Scientist: How does a nanobody grip a largely helical surface where acidic and basic side chains sit among aromatic and aliphatic ones? The target is a ryanodine receptor Ryr domain-containing protein, and numbering runs sequentially along each chain.

Target: MENEIELIARVVHQANRVLQLHAGEENLSPKWDEAPEWQTESCIEGVQHALAGVTPITLHELWSDKKRADGWVYGEVKDEVKKTHPCLVPYLRLPESQKIKDLMFLEIVRAFRDHKNASKECWACSELDPKIAEDVANCFVCGRGLS

Starting nanobody: QVQLQESGGGLVQAGGSLRLSCAASGNIYSPLNMGWYRQAPGKERELVASIYTRGKTNYADSVKGRFTISRDNAKNTVYLQMNSLKPEDTAVYYCAALYIYGWNPRDTDDGEFDYWGQGTQVTVSS

Modelled complex:
């Protein structure tokens, strides 16, 4: 259970880096194995929240409320001295490049949850030819180890 | 805002023990990563120990085996048990806290501890 949650968190963290690269973001998150513990622990907590049904809209509003309580306001550029942040807007007003990160996150979490529910009867594991699977460490459908 | 209240500091002889406590209060709406830092005169502040809500701990090499961090999540309180104290442990000890927000890919630079206590003096004499 905990190892699976950490696996999901690693996947969403690394996938977010792809979105950051695509968007040309100036500050790319470190790779999972190089990321500081606050970041990896936040991601793990986020997966737990999503499995419990908490939505990205709710998480964004909680983050926004905390920032506003600390004196942050909207500004076009993130500025720690002036305490401005471009994402201090209602969720629906977030740029599409930011909302896609949450959609990706939710779809990945849901895929693992739905796959786990179906993994009792994974069709791919029973159909894989051992000779074809010699190059594959894990099932590409359910993630189960093949060796 | 989160307020941090340290207690348990004082004067102790080398080889002795002290237990520091830090209670977090205020409008706490997300789990906190909590820890202890210390600053000796003329030195930079350094991490002593930290603990996450899930119980994962980190220690400075200089205190491993002598200090133990623990927490009571129901009270939002973190403890630092300091055993086998040495004069080099003399410092002001600060409690620190950082929210763990869960999934928020828009604030990747927010890894610094946001909240700090006023500090409590620990003095170890021979």
């Amino acid at each position: 259970m905990e190892n699976e949650i950490e696996l999901i968190a690693r996947v969403v963290h690394q996938a977010n880096r792809v979105l950051q690269l695509h968007a040309g973001e100036e500050n790319l998150s470190p790779k999972w194995d190089e990321a500081p513990e606050w970041q990896t622990e936040s991601c793990i907590e986020g997966v737990q929240h999503a499995l419990a049904g908490v939505t990205p809209i709710t998480l964004h509003e909680l983050w926004s409320d905390k920032k506003r309580a600390d004196g942050w306001v909207y500004g076009e550029v993130k500025d720690e001295v002036k305490k401005t942040h471009p994402c201090l807007v209602p969720y629906l007003r977030l740029p599409e490049s930011q909302k896609i990160k949450d959609l990706m996150f939710l779809e990945i979490v849901r895929a693992f949850r739905d796959h786990k529910n179906a993994s009792k009867e994974c069709w791919a594991c029973s159909e894989l030819d051992p000779k074809i699977a010699e190059d594959v460490a894990n099932c590409f459908v359910c993630g189960r180890g093949l060796s | 805002q989160v307020q941090l209240q340290e207690s348990g500091g004082g004067l102790v002889q080398a080889g002795g023990s002290l237990r520091l406590s830090c209670a977090a209060s205020g409008n706490i709406y997300s789990p906190l990563n909590m820890g202890w830092y210390r600053q000796a005169p003329g030195k930079e502040r350094e991490l002593v120990a930290s603990i996450y809500t899930r119980g994962k701990t980190n220690y400075a090499d200089s205190v491993k085996g002598r200090f133990t961090i623990s927490r009571d999540n129901a009270k939002n309180t973190v403890y630092l048990q300091m055993n086998s104290l040495k004069p080099e442990d003399t410092a002001v000890y600060y409690c620190a806290a950082l929210y763990i927000y869960g999934w928020n890919p828009r604030d990747t630079d927010d890894g610094e501890f946001d909240y700090w206590g006023q500090g409590t003096q620990v003095t170890v004499s021979s």

Colleague: It has to cover nonpolar surface while finding partners for the charges. All structures and outcomes here are computed, not measured, and real binding may differ.

Scientist: The first candidate makes D110P and G111S in CDR3. D110 forms a salt bridge with target K67, and G111 grazes target W38. How does binding shift, if at all?

Colleague: No real shift is predicted, so the starting design remains our template. P110 rests against target P30, S111 skims target W38 and E80, and binder T108 gains hydrogen bonds that may offset the lost bridge.

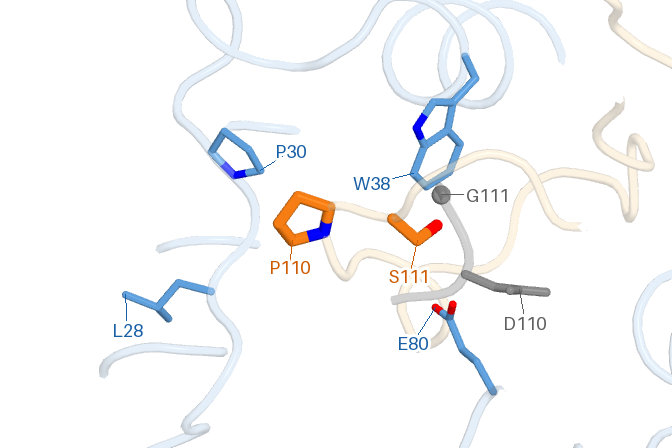
D110P and G111S near target P30, W38 and E80, with old side chains gray, new ones orange and target residues blue. These views use one predicted model apiece and draw its polar contacts as dashes; the discussion ignores those that don't recur across predictions.

Scientist: In CDR3, D109 pairs with target K78. If D109E were built, would it beat the template?

Colleague: Probably not; they are predicted to be even, so D109 stays. The longer glutamate reaches target K67, K78 and W38, but also nears E80, whose repulsion may cancel the gain.

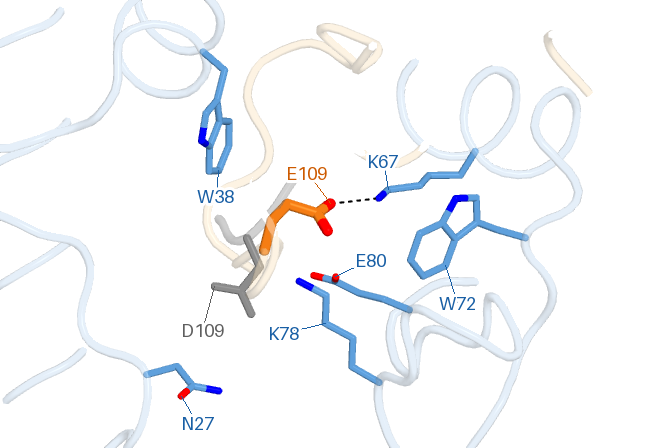
D109E with target W38, K67, K78 and E80.

Scientist: Y29 in CDR1 brushes target K66, and Y101 in CDR3 lies against it. Do Y29W and Y101F together weaken or strengthen the association?

Colleague: They are predicted to strengthen it, and this becomes the template. Both rings contact target L62 and K66, and F101 also meets W63. Better nonpolar coverage probably helps, though neither change can be credited alone.

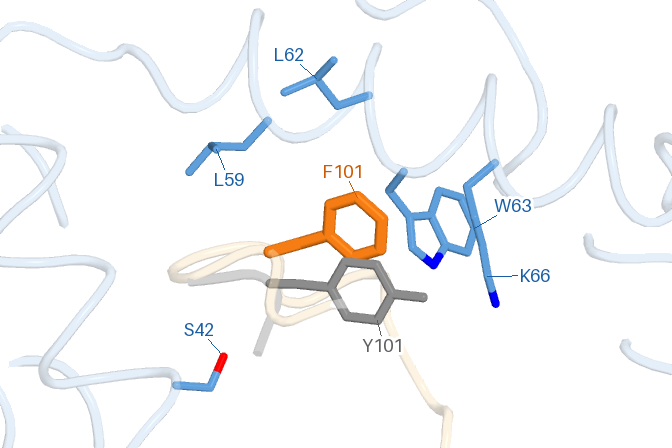
Y101F with target L62, W63 and K66.

Scientist: I'm thinking about R54I with P105I. R54 in CDR2 bridges to target E41 and touches I44; P105 in CDR3 leans on target K101. Worth it?

Colleague: Probably not; predicted binding falls sharply. No reliable bound arrangement emerges, so new contacts can't be read. Losing the charge pair or proline's rigidity could be responsible.

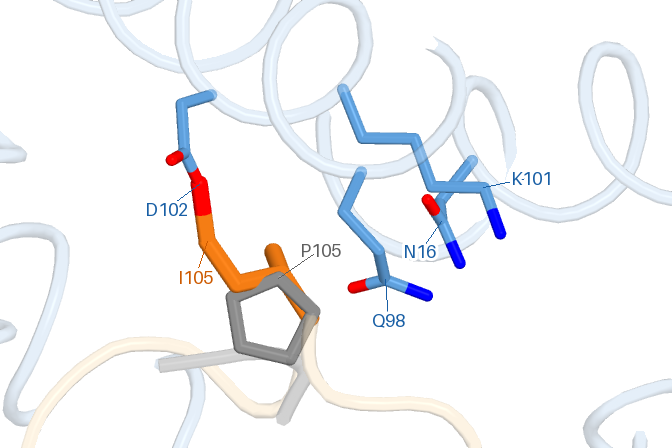
P105I with target N16, Q98, K101 and D102.

Scientist: N33 in CDR1 has no consistent target contact. Does N33A shift binding?

Colleague: It shifts far upward in the prediction, giving a new template. A33 has no steady contact either, but binder W29 gains target H49, and binder L32 gains target E41 and S42. The smaller side chain may let the loop settle closer.

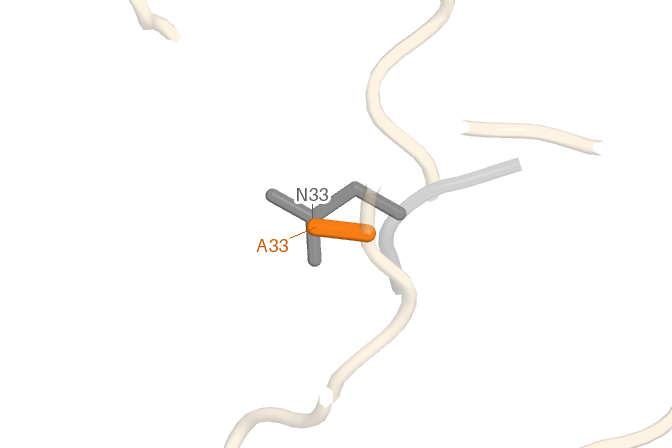
N33A, with no target residue close enough to draw.

Scientist: In CDR3, F101 contacts target L62, W63 and K66, while G102's backbone hydrogen-bonds to target S42. Would F101S with G102L outdo the template?

Colleague: Probably not; it is expected to fall short. S101 touches target W63 and takes over the S42 bond, while L102 meets target H49 and L59. Losing the ring, crowding the loop, or both may outweigh that.

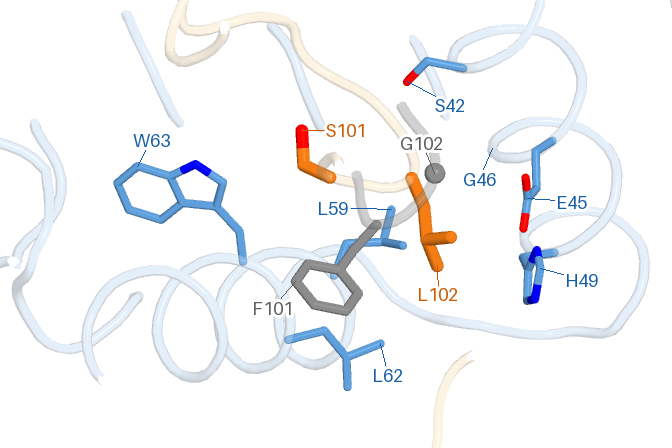
F101S and G102L with target S42, H49, L59 and W63.

Scientist: Y52 in CDR2 lies across target E37, W38 and E41, hydrogen-bonding to W38's backbone. Binder G111 just reaches W38. Do Y52K and G111L weaken or strengthen the association?

Colleague: They are predicted to weaken it greatly, leaving no dependable pose. Lysine may replace the ring's packing poorly despite the nearby acids, but G111L could also contribute.

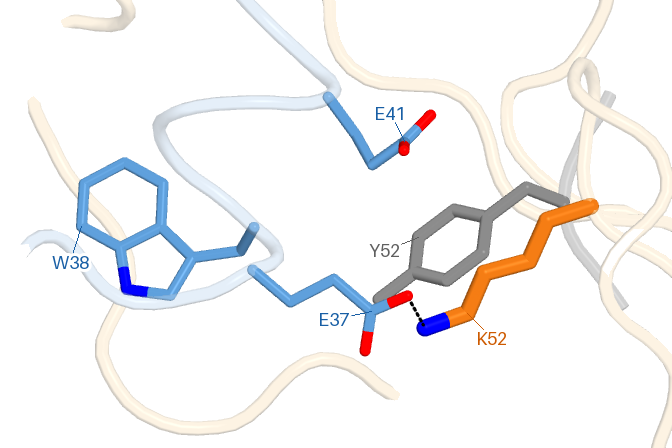
Y52K with target E37, W38 and E41.

Scientist: R106 in CDR3 touches target C87, L94 and Q98 and pairs with target D102. Is R106N worth it?

Colleague: Not for binding; little difference is expected, and R106 stays. Asparagine keeps target Q98 and hydrogen-bonds to target K101, perhaps compensating for the salt bridge.

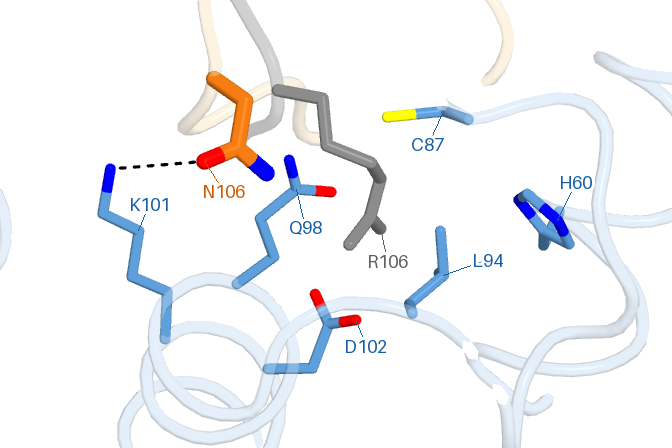
R106N with target C87, L94, Q98, K101 and D102.

Scientist: Y115 in CDR3 rests on target K66 and hydrogen-bonds to D70. How does binding respond to Y115E?

Colleague: Predicted binding rises, and this becomes the template. Glutamate still lies against target K66 and adds a salt bridge to it, which apparently outweighs the nearby negative charge of D70.

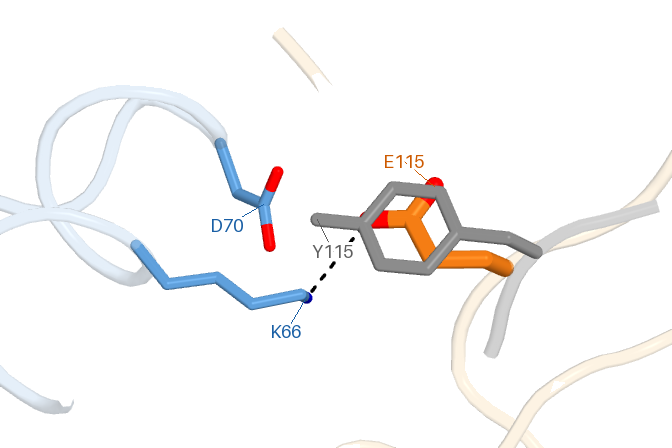
Y115E with target K66 and D70.

Scientist: L32 in CDR1 contacts target W38, E41, S42 and E45. Binder G102 now only skims target S42, G46, H49 and L59. Would L32V with G102V beat the template?

Colleague: It is predicted to fall far short. V32 keeps only target E45, while V102 presses against target S42 and C43. Shorter reach at 32 and branching at 102 may both cost something.

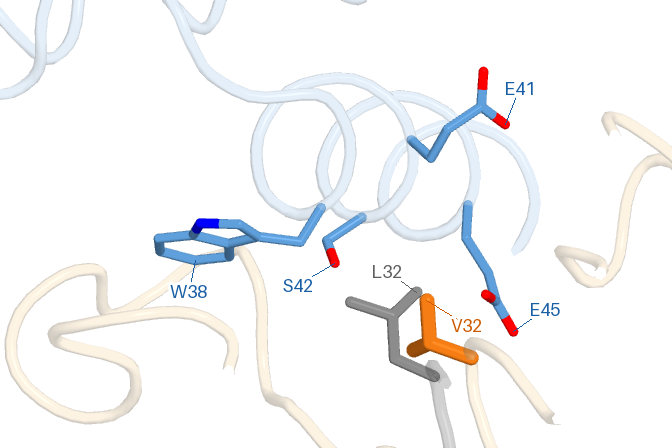
L32V with target W38, E41, S42 and E45.

Scientist: Does changing only that lightly touching glycine, with G102H, weaken or strengthen the association?

Colleague: It weakens the modelled association. Histidine merely grazes target S42, and binder W103 leaves target V12 and N16 for G46, A50 and T55. The added bulk seems to displace the neighbouring tryptophan.

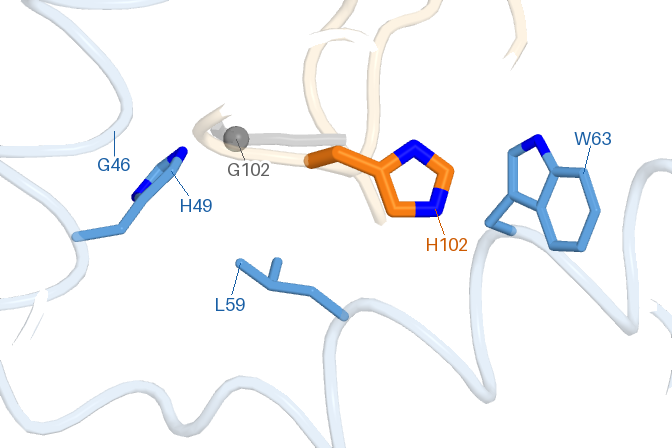
G102H with target G46, H49, L59 and W63.

Scientist: Binder F101 sits against target L62, W63 and K66. Is F101D worth making?

Colleague: Probably not; a large drop in binding is predicted. Aspartate makes only glancing contact with target H49, L59, L62 and W63. A short, charged group likely suits this mostly nonpolar patch poorly.

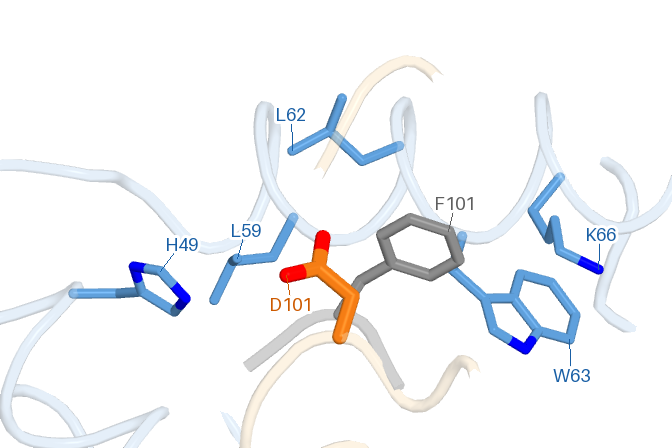
F101D with target H49, L59, L62, W63 and K66.

Scientist: N58 in CDR2 hydrogen-bonds to target E37. Which way, if either, does N58D move binding?

Colleague: Predicted binding stays about level, and the template stands. Aspartate holds no lasting contact, suggesting that the hydrogen bond contributes little.

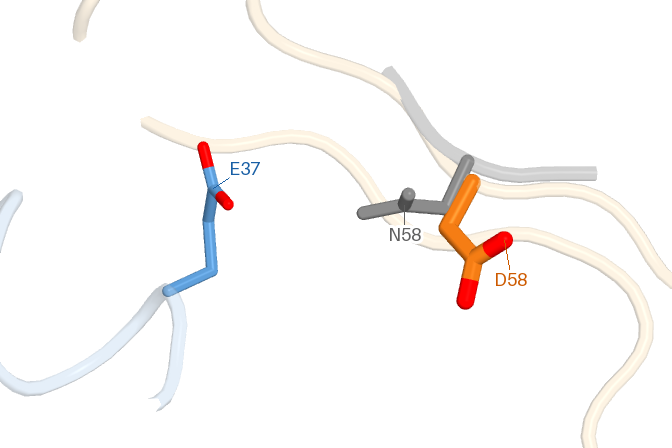
N58D with target E37.

Scientist: Suppose we combine L32V and N58H, where leucine spans target W38, E41, S42 and E45, and asparagine bonds to E37. Would that candidate beat the template?

Colleague: Probably not; weaker binding is predicted. H58 preserves the bond, while V32 loses target W38. The shorter side chain is the likelier cause, though it is never changed alone.

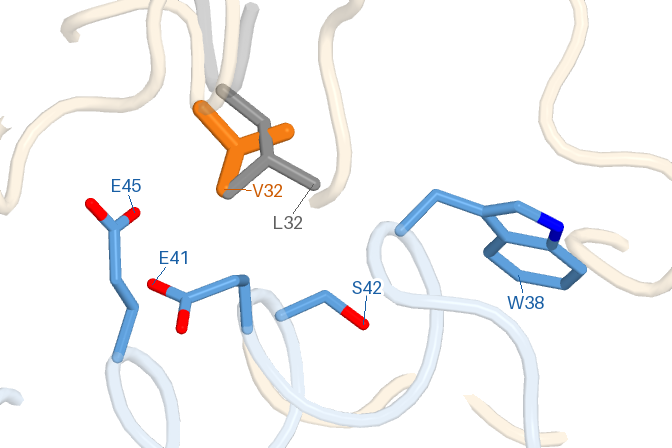
L32V with target W38, E41, S42 and E45.

Scientist: And G102Q, where the binder's glycine brushes target S42, G46, H49 and L59: weaker or stronger?

Colleague: Weaker, by the prediction. Glutamine hardly reaches target S42, and binder W103 again loses target V12 and N16, now meeting A50, P56 and L59. Glycine's size or flexibility probably keeps that tryptophan seated.

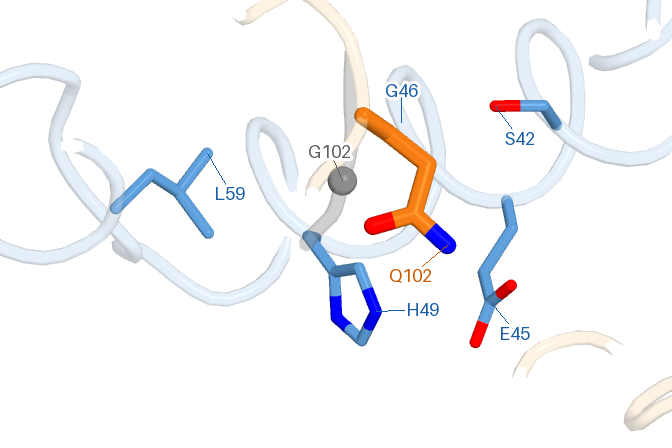
G102Q with target S42, E45, G46, H49 and L59.

Scientist: Which design comes out best?

Colleague: The one carrying Y29W, N33A, Y101F and Y115E. It is predicted to bind far better than the start, with a confidently modelled interface.

Final nanobody: QVQLQESGGGLVQAGGSLRLSCAASGNIWSPLAMGWYRQAPGKERELVASIYTRGKTNYADSVKGRFTISRDNAKNTVYLQMNSLKPEDTAVYYCAALYIFGWNPRDTDDGEFDEWGQGTQVTVSS

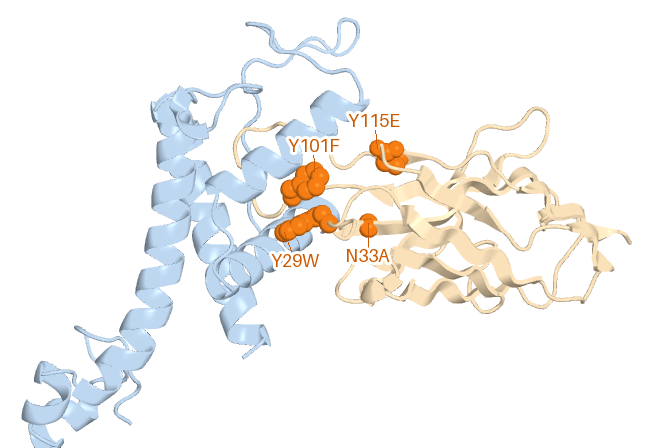
The final complex, with the target pale blue, the binder pale orange and side chains that differ from the start as orange spheres.

Scientist: So what does this target want from a binder?

Colleague: The predictions favor aromatic rings at binder positions 29 and 101, covering the patch around target L62. They favor leucine at 32 against the helix bearing target W38, a small alanine at 33, and an acid at 115 facing target K66. Glycine is preferred at 102, apparently letting binder W103 sit against target V12 and N16.

In CDR2, Y52 and R54 engage the acidic stretch around target E41 and look worth keeping, though each is only replaced alongside another change. Binder positions 58, 106, 109 and 110 appear more tolerant. The predictions argue against aspartate at 101, added bulk at 102 and, less certainly, a shorter side chain at 32.